Student: The target is the Brassica protein BnaC03g49230D, with this sequence: MGANINWKKHVWNLDCAPKVKHFSWKVLKRALPVGERLVERHINADPKCKRCGENESITHLLFHCQFAQKVWLLAPFVTDVDFRGIIDLLASWPSLCSQKCSPPTGISSGALFPWILWVLWKARNKFVFEGFSATPEDTLSSAIGLAREWSTSSKPDQMQLGAKMLMLQD
The starting antibody Fv, numbered sequentially along each chain, is: VH: QVQLQQSGAELVKPGASVKISCKASGVDFTKNDMNWVKQRPGKGLEWIGQIDPENGYTNYNGKFKGKATLTADKSSSTAYMQLSSLSSEDSAVYFCAREPDDEPLFALAYWGQGTSVTVSS VL: DIQMTQTTSSLSASLGDRVTISCRASQDIDSDLNWYQQKPDGTVKLLIYYASILESGVPSRFSGSGSGTDYSLTISNLEQEDIATYFCQQDEDYPLTFGGGTKLEIK

Backbone model:
Amino acid sequence: MGANINWKKHVWNLDCAPKVKHFSWKVLKRALPVGERLVERHINADPKCKRCGENESITHLLFHCQFAQKVWLLAPFVTDVDFRGIIDLLASWPSLCSQKCSPPTGISSGALFPWILWVLWKARNKFVFEGFSATPEDTLSSAIGLAREWSTSSKPDQMQLGAKMLMLQD
Amino acid sequence: QVQLQQSGAELVKPGASVKISCKASGVDFTKNDMNWVKQRPGKGLEWIGQIDPENGYTNYNGKFKGKATLTADKSSSTAYMQLSSLSSEDSAVYFCAREPDDEPLFALAYWGQGTSVTVSS
Amino acid sequence: DIQMTQTTSSLSASLGDRVTISCRASQDIDSDLNWYQQKPDGTVKLLIYYASILESGVPSRFSGSGSGTDYSLTISNLEQEDIATYFCQQDEDYPLTFGGGTKLEIK
């Protein structure tokens, strides 16, 4: 019996750009059961992580790889969260969405987390496909910058977009 | 092999509606989105939107909101697109297309054969 | 919306030629750029994803390059079966958008 996710609250109402909301949706879809039965003909073992040689699942890419762990360790969250302990992404998602940032950042509760997932994905692709090795520090800095830029320049548009996304889900 | 089989050509009158289908086989229908793309004669390709077949959630190109309605039937592995209030600008070939199930790839690897819709008075 | 521009709408070349098709994005799309081939019968297939990675089964005479806003598709040693229209498409942000296409013809 899988956990029920509140798609409106935990995905479509995230305080981030539409592309990051849709990325979060795709992340969760890959971590969720696919109907009543999986068709194994198109699902092979995940490829090995190019950074560390462990099996590269969604949770490895985003949380368990040493690169990802360093990014999360540097992240300015008020409460220390053991991101290495995330095994069931669906069950952990609501807690991740409620993580509070340290006050000096100017980033609201739950607003940094989706950008960290996004930049981890982008850094992985640059590493795998272009050979470019970003540092965890620069990767986190990119997420913080994107979250702040979104927050300061798009608040009215985000409210309108959130309503639009809810209307489209009917 | 993955196959996306679309319904046949449609000849319809202005103001009517049409519903075209896309049946998927060789794939786990609910694991990934189904996309729809429009191609008018002599024009490029326009992305219409996508639907998650598992829960019915959609994401539309703003140009097609109110024109296209996407639905899916899990039991038949079939996605549908309904076009309403048809005009001559809706005369086009419509494709369904799908991303592969491989995690890092978001490109449209699988395409249906296209469904021609002709709106004539 | 991210606009994708293919300034060359039609291109003629001889068998054996090297041809290059250009694609420009209205903003940085971070190599989230795909190339599709549409044959004269209307069938569409993916050639290249992430700017430069060949899809399985695509001949090695196809290659992709570029970064940022400027991308290109190169076909070396042009063959008769390469008669098609070529589209670029970005998947960096929604809505997904395509270039206008470049029709390739053999002289």

Tutor: All structures here are computed, so every effect on binding is a prediction rather than a measurement.

Student: The first variant swaps heavy G to E at position 26, Y to Q at 57 and T to S at 58. What happens?

Tutor: Heavy G26's backbone hydrogen-bonds to target R41, Y57 grazes target W12, and T58 has no lasting contact. The combination is computed to be unfavorable. The pose shifts and Q57 rests against target W7, but the R41 bond disappears, a possible cost. The starting design stays.

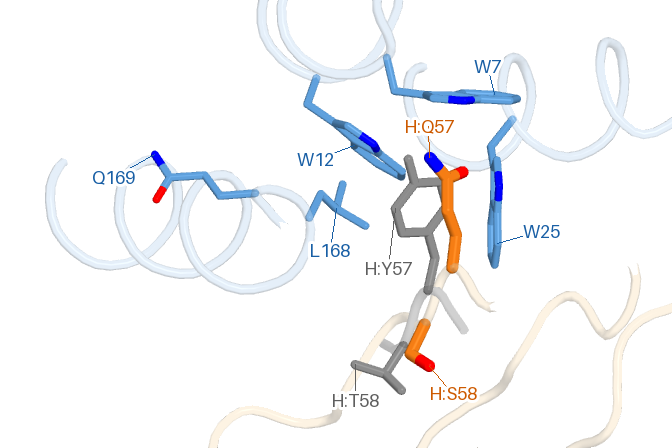
Heavy Y to Q at 57 and T to S at 58 near target W7, W12 and W25, with old side chains gray, new ones orange and target residues blue. Throughout, dashed lines are the polar contacts of just the one model drawn; the description keeps to bonds found in a majority of the models.

Student: What about heavy T to Y at position 30 and E to D at 54, with light S to Y at 31?

Tutor: Both heavy residues brush target K29, while light S31 hydrogen-bonds to target E130. The modelled interface deteriorates. Light Y31 keeps that bond and adds target F129, but the antibody binds in a different pose with neither heavy position engaged. The larger ring may be hard to accommodate in the original orientation.

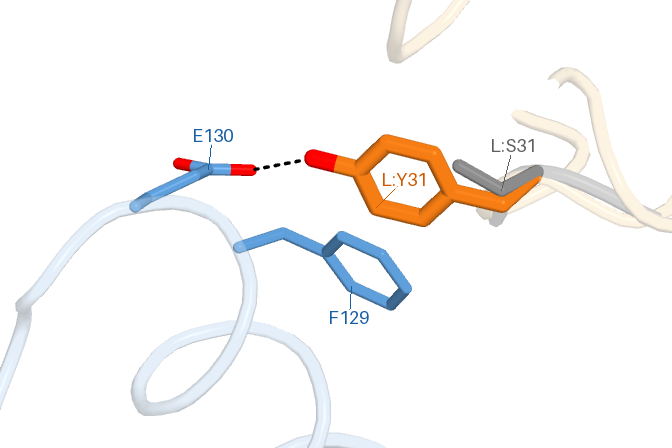
Light S to Y at 31 beside target F129 and E130, with the old binder overlaid on the new pose.

Student: Next come heavy P to D at position 100 and P to L at 104, plus light E to L at 92.

Tutor: In CDR-H3, P100's backbone bonds to target R30, and P104 lies against target W121 and R124. Light E92 forms salt bridges with target K19 and K122. This variant is predicted to be beneficial and becomes the best design so far. The pose shifts, and heavy L104 nestles among target F23, K26, I58 and W121. D100 has no stable contact and light L92 only glancing ones, so leucine filling that largely hydrophobic pocket is a plausible reason, though no swap is isolated.

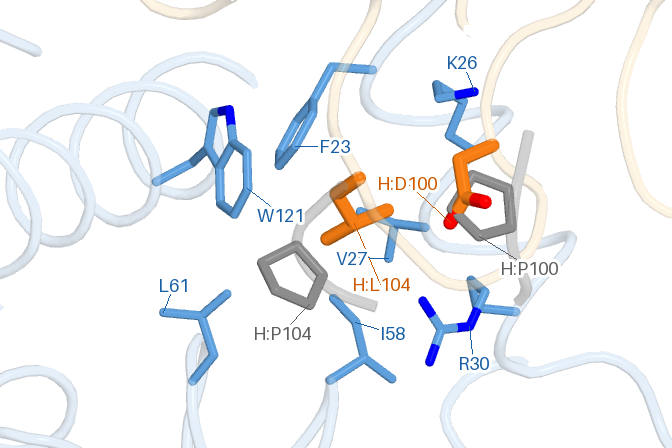
Heavy P to L at 104 and P to D at 100, with target F23, K26, R30, I58 and W121.

Student: On that new base, how about heavy D to T at position 52 and light Y to V at 94?

Tutor: Heavy D52 hydrogen-bonds to target W25 and pairs with K29; light Y94 contacts target P18, K19 and H22. The pair is predicted to be neutral and is not kept. V94 loses contact, while T52 sits against target W12 and W25 in a shifted pose. A new salt bridge from light D91 to target K19 may help offset the losses.

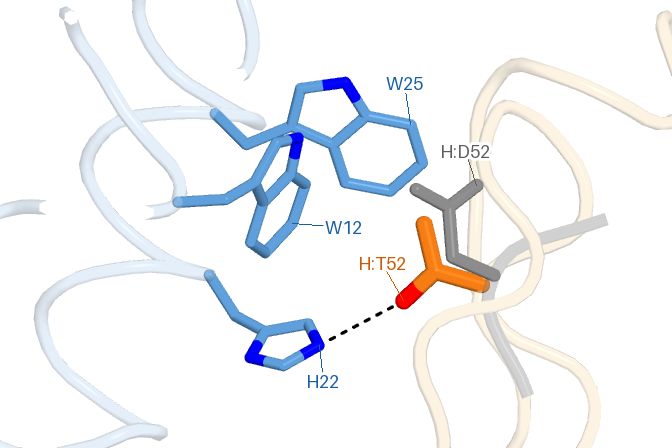
Heavy D to T at 52 near target W12, H22 and W25, with the old binder overlaid on the new pose.

Student: And heavy D to E at position 102 with L to M at 104?

Tutor: D102's backbone bonds to target R30, and L104 fills the pocket by target W121. The modelled interface holds about level, so neither swap is adopted. M104 keeps the pocket contacts and adds target V27, suggesting that a flexible hydrophobic chain also fits. E102 gains salt bridges to target R30 and R41, but heavy E54 loses its own to K29.

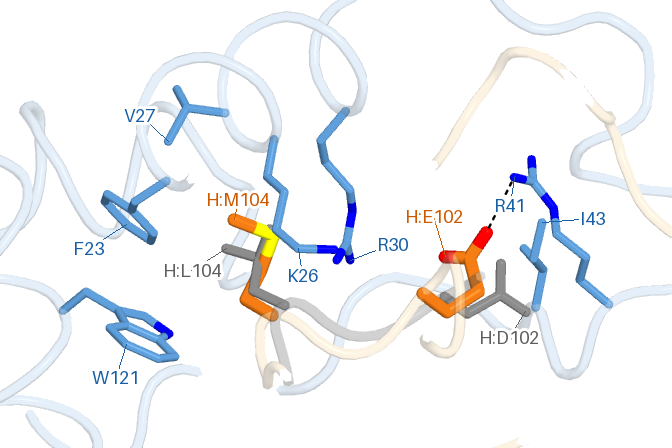
Heavy L to M at 104 and D to E at 102, with target F23, V27, R30, R41 and W121.

Student: What of light D to N at position 30, L to V at 92 and D to E at 93?

Tutor: Light D30 pairs with target K122 and K126. L92 grazes target K19, W118 and K122, and D93 grazes K19. Together these are computed to be unfavorable. The pose shifts, N30 manages only a hydrogen bond to K126, and the other two still just brush K19. Removing a negative charge beside lysines is the likeliest cost.

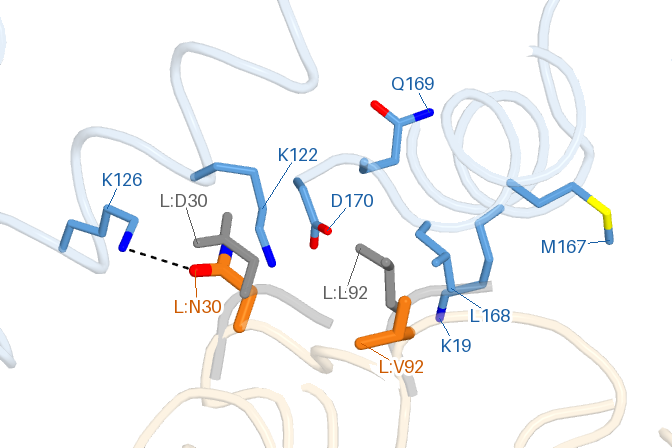
Light D to N at 30 and L to V at 92, with target K19, K122 and K126.

Student: Suppose we swap heavy D to N at position 102 and L to Y at 104, and light P to F at 95.

Tutor: Heavy D102 holds target R30 through its backbone, L104 occupies the pocket, and light P95 has no consistent target contact. The modelled interface deteriorates. In a shifted pose, N102 moves to target N44 and F95 remains unengaged. Y104 contacts target R30, I58 and W121 but leaves F23 and K26, so its rigid ring may fit less well.

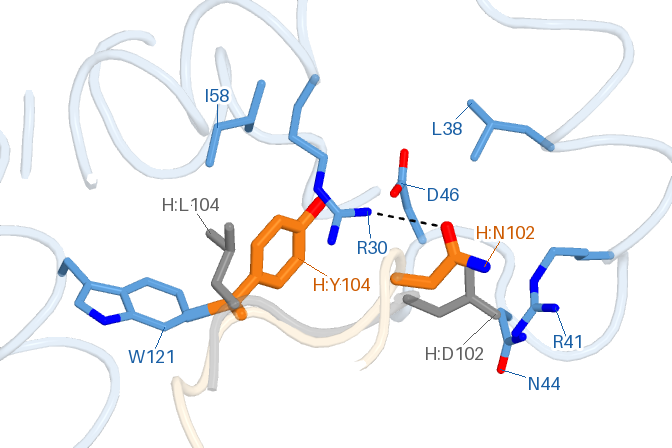
Heavy L to Y at 104 and D to N at 102, with target R30, N44, I58 and W121.

Student: How do heavy F to W at position 106 and light Y to F at 50 fare?

Tutor: Heavy F106 lies against target K19, H22, F23 and K26. Light Y50 covers target N125, F129 and E130, hydrogen-bonding to the last. The pair is predicted to be strongly deleterious. F50 lacks the hydroxyl and loses E130, while W106 keeps its contacts and adds target W118. The missing bond or crowding by tryptophan could contribute, but the contacts hardly explain so large a drop.

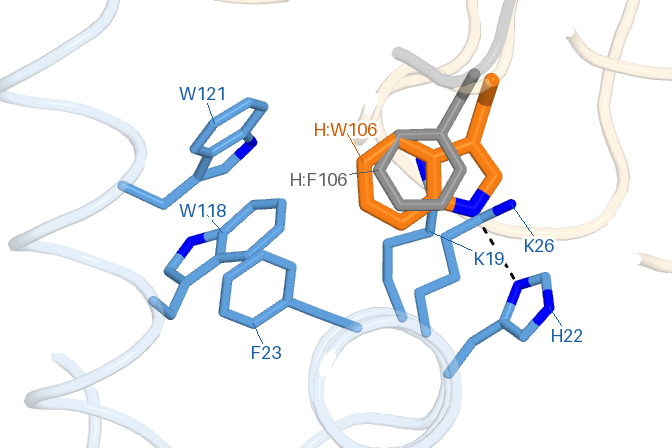
Heavy F to W at 106 among target K19, H22, F23, K26 and W118.

Student: Now take heavy N to G at position 32, L to E at 104 and F to L at 106.

Tutor: N32 hydrogen-bonds to target K26, and L104 and F106 both press against target F23 and K26. This is computed to be highly unfavorable. No reliable pose emerges, so new contacts cannot be read. Putting a charge into a hydrophobic pocket while removing a nearby ring is a plausible cause.

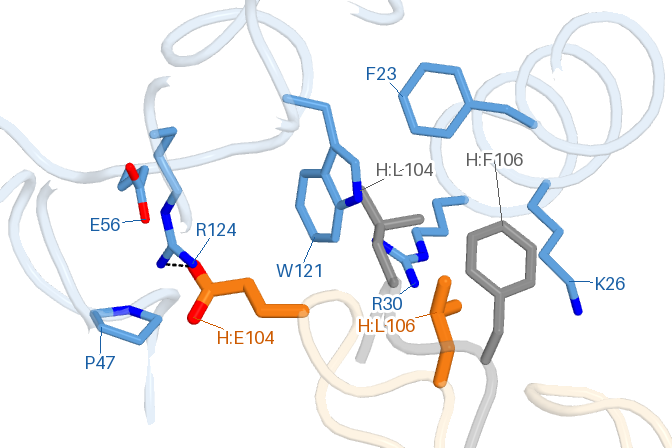
Heavy L to E at 104 and F to L at 106, with target F23, K26, E56 and W121.

Student: What about heavy E to S at position 103 and L to F at 105?

Tutor: E103 only skims target R30, and L105 leans on target W121. The modelled interface improves greatly, making this the best design so far. F105 spans W121 and N125, while the backbones of heavy S103, D100 and D101 all bond to R30. The ring probably covers more surface and the small serine may let the loop settle, but their contributions cannot be separated.

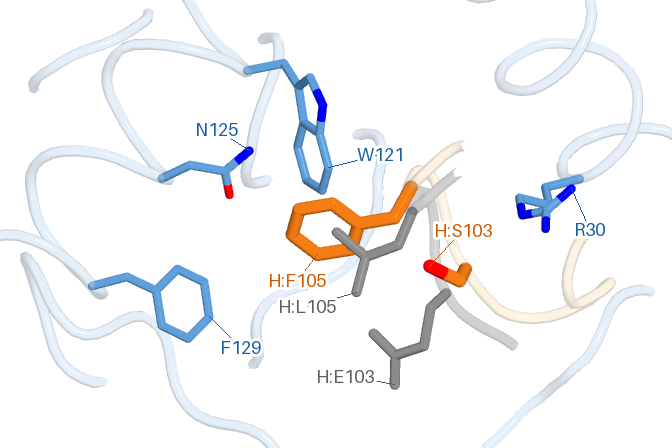
Heavy L to F at 105 and E to S at 103, with target R30, W121 and N125.

Student: From there, what follows heavy E to Y at position 99 and L to E at 104?

Tutor: E99 makes a salt bridge with target K26, and L104 contacts target F23, K26, V27 and W121. These swaps are predicted to be severely deleterious. Y99 merely grazes K19 and K26. E104 pairs with target R124, but keeps only W121 from the pocket and approaches the like charge of target E56. The new salt bridge apparently cannot repay these losses.

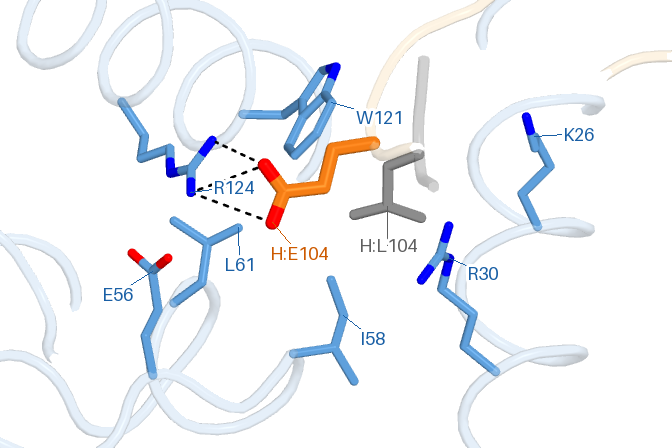
Heavy L to E at 104, with target K26, E56, W121 and R124.

Student: And heavy N to E at position 59, D to Y at 102 and F to Y at 106?

Tutor: N59 brushes target H22, D102 brushes R30, and F106 sits against K19, H22, F23 and K26. The set is predicted to be neutral and is left behind. E59 and Y102 stay peripheral, while Y106 hydrogen-bonds to target H22 and the F23 backbone. Those bonds may roughly repay the cost of burying its hydroxyl.

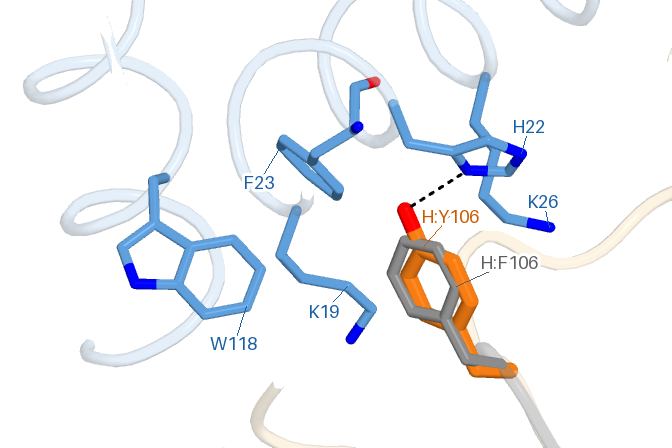
Heavy F to Y at 106 beside target K19, H22, F23 and K26.

Student: Consider heavy N to S at position 32, with light D to E at 30 and L to Y at 96.

Tutor: Heavy N32 bonds to target K26, light D30 pairs with K122 and K126, and light L96 makes no steady contact. The result is computed to be favorable, and all three carry forward. S32 bonds to target R30, E30 keeps the K122 salt bridge but loses K126, and Y96 reaches K19. That reach may help, as may new packing by heavy K31, D52 and P53 on target K29, W12 and W25, respectively.

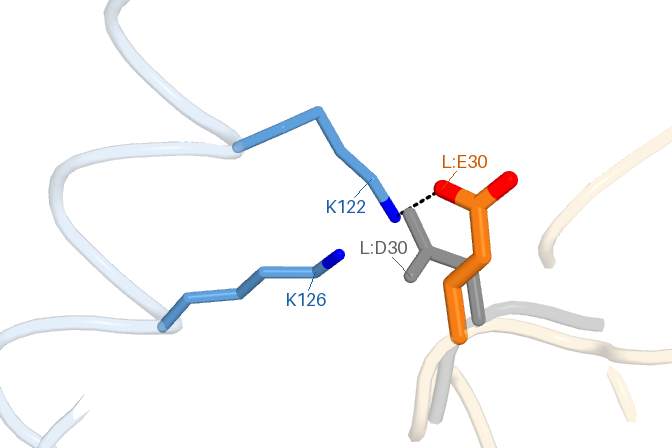
Light D to E at 30 beside target K122 and K126.

Student: What do heavy D to E at position 28, heavy P to L at 53 and light Y to R at 94 do?

Tutor: Heavy D28 is unengaged, P53 rests on target W25, and light Y94 lies along target P18, K19 and H22. Here the modelled interface deteriorates. Neither E28 nor L53 holds the target, and R94 makes just a hydrogen bond to H22. Since valine at 94 was tolerated in an earlier pair, losing the ring may matter less than placing a positive charge near K19 or giving up W25.

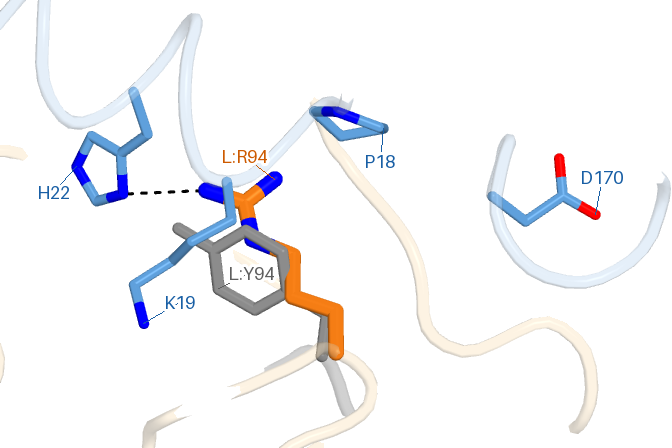
Light Y to R at 94 near target P18, K19 and H22.

Student: How about heavy L to F at position 104 with light Y to L at 50?

Tutor: Heavy L104 contacts target F23, K26, V27, I58 and W121, while light Y50 bonds to target E130. The pair is predicted to be deleterious. F104 trades F23 for R30, as tyrosine did, and L50 keeps N125 and F129 but loses E130. Either loss could be responsible.

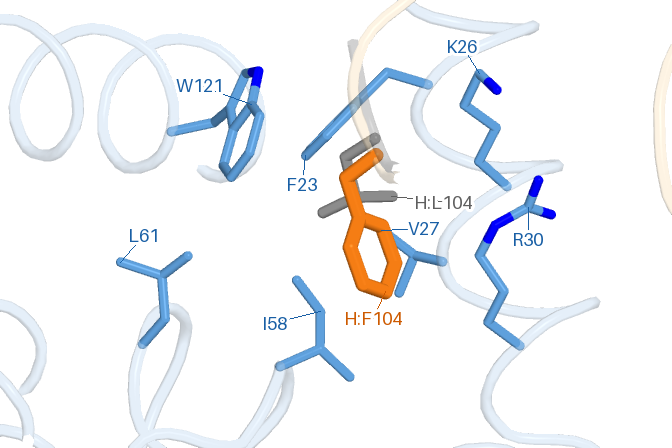
Heavy L to F at 104 among target F23, V27, R30, I58 and W121.

Student: And heavy Y to W at position 57 and L to P at 104, with light E to D at 30?

Tutor: Heavy Y57 contacts target W12 and H22, L104 fills its pocket, and light E30 pairs with target K122. This is computed to be very unfavorable. The pose shifts, W57 exchanges H22 for target W7 and K8, and D30 regains K126. P104 touches only W121, so the emptied pocket is probably a major cost.

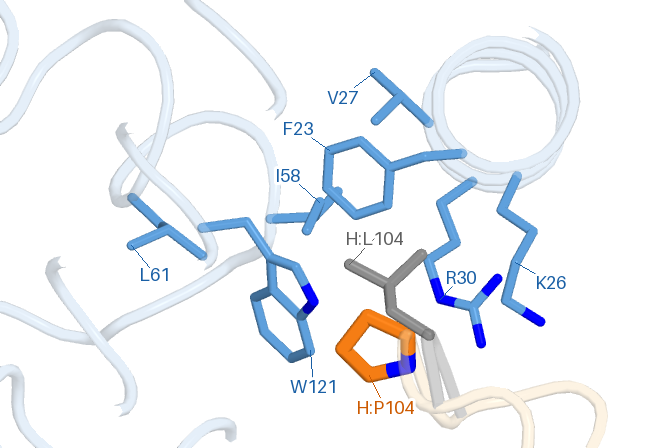
Heavy L to P at 104, with target F23, K26, V27, I58 and W121.

Student: Which design is best overall?

Tutor: The one with heavy S32, D100, S103, L104 and F105, and light E30, L92 and Y96. Its modelled interface is confident and greatly improved over the start: VH: QVQLQQSGAELVKPGASVKISCKASGVDFTKSDMNWVKQRPGKGLEWIGQIDPENGYTNYNGKFKGKATLTADKSSSTAYMQLSSLSSEDSAVYFCAREDDDSLFFALAYWGQGTSVTVSS VL: DIQMTQTTSSLSASLGDRVTISCRASQDIESDLNWYQQKPDGTVKLLIYYASILESGVPSRFSGSGSGTDYSLTISNLEQEDIATYFCQQDLDYPYTFGGGTKLEIK

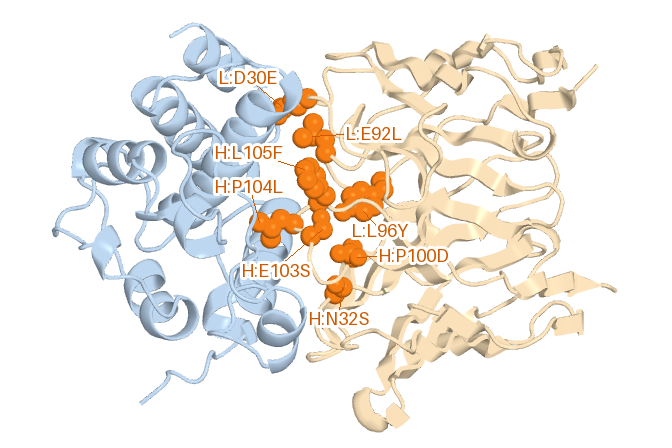
The final complex, with the target pale blue, the binder pale orange and side chains that differ from the start as orange spheres.

Student: So what does this target want from a binder?

Tutor: The swaps came in groups, so individual preferences are inferences. The predictions favor a hydrophobic CDR-H3 core: leucine or methionine at heavy 104 in the pocket between target F23 and W121, phenylalanine at 105 against W121, and phenylalanine or tyrosine at 106 by H22. Serine at heavy 103 suits a loop whose backbone grips target R30.

Around that core, they favor acids facing lysines, with heavy E99 at target K26 and light 30 and 32 at K122. They also favor light Y50 bonding to target E130, light Y96 against K19 and heavy P53 against W25. They argue against glutamate, proline or aromatic rings at heavy 104, tryptophan at heavy 106, losing the hydroxyl at light 50, and arginine at light 94.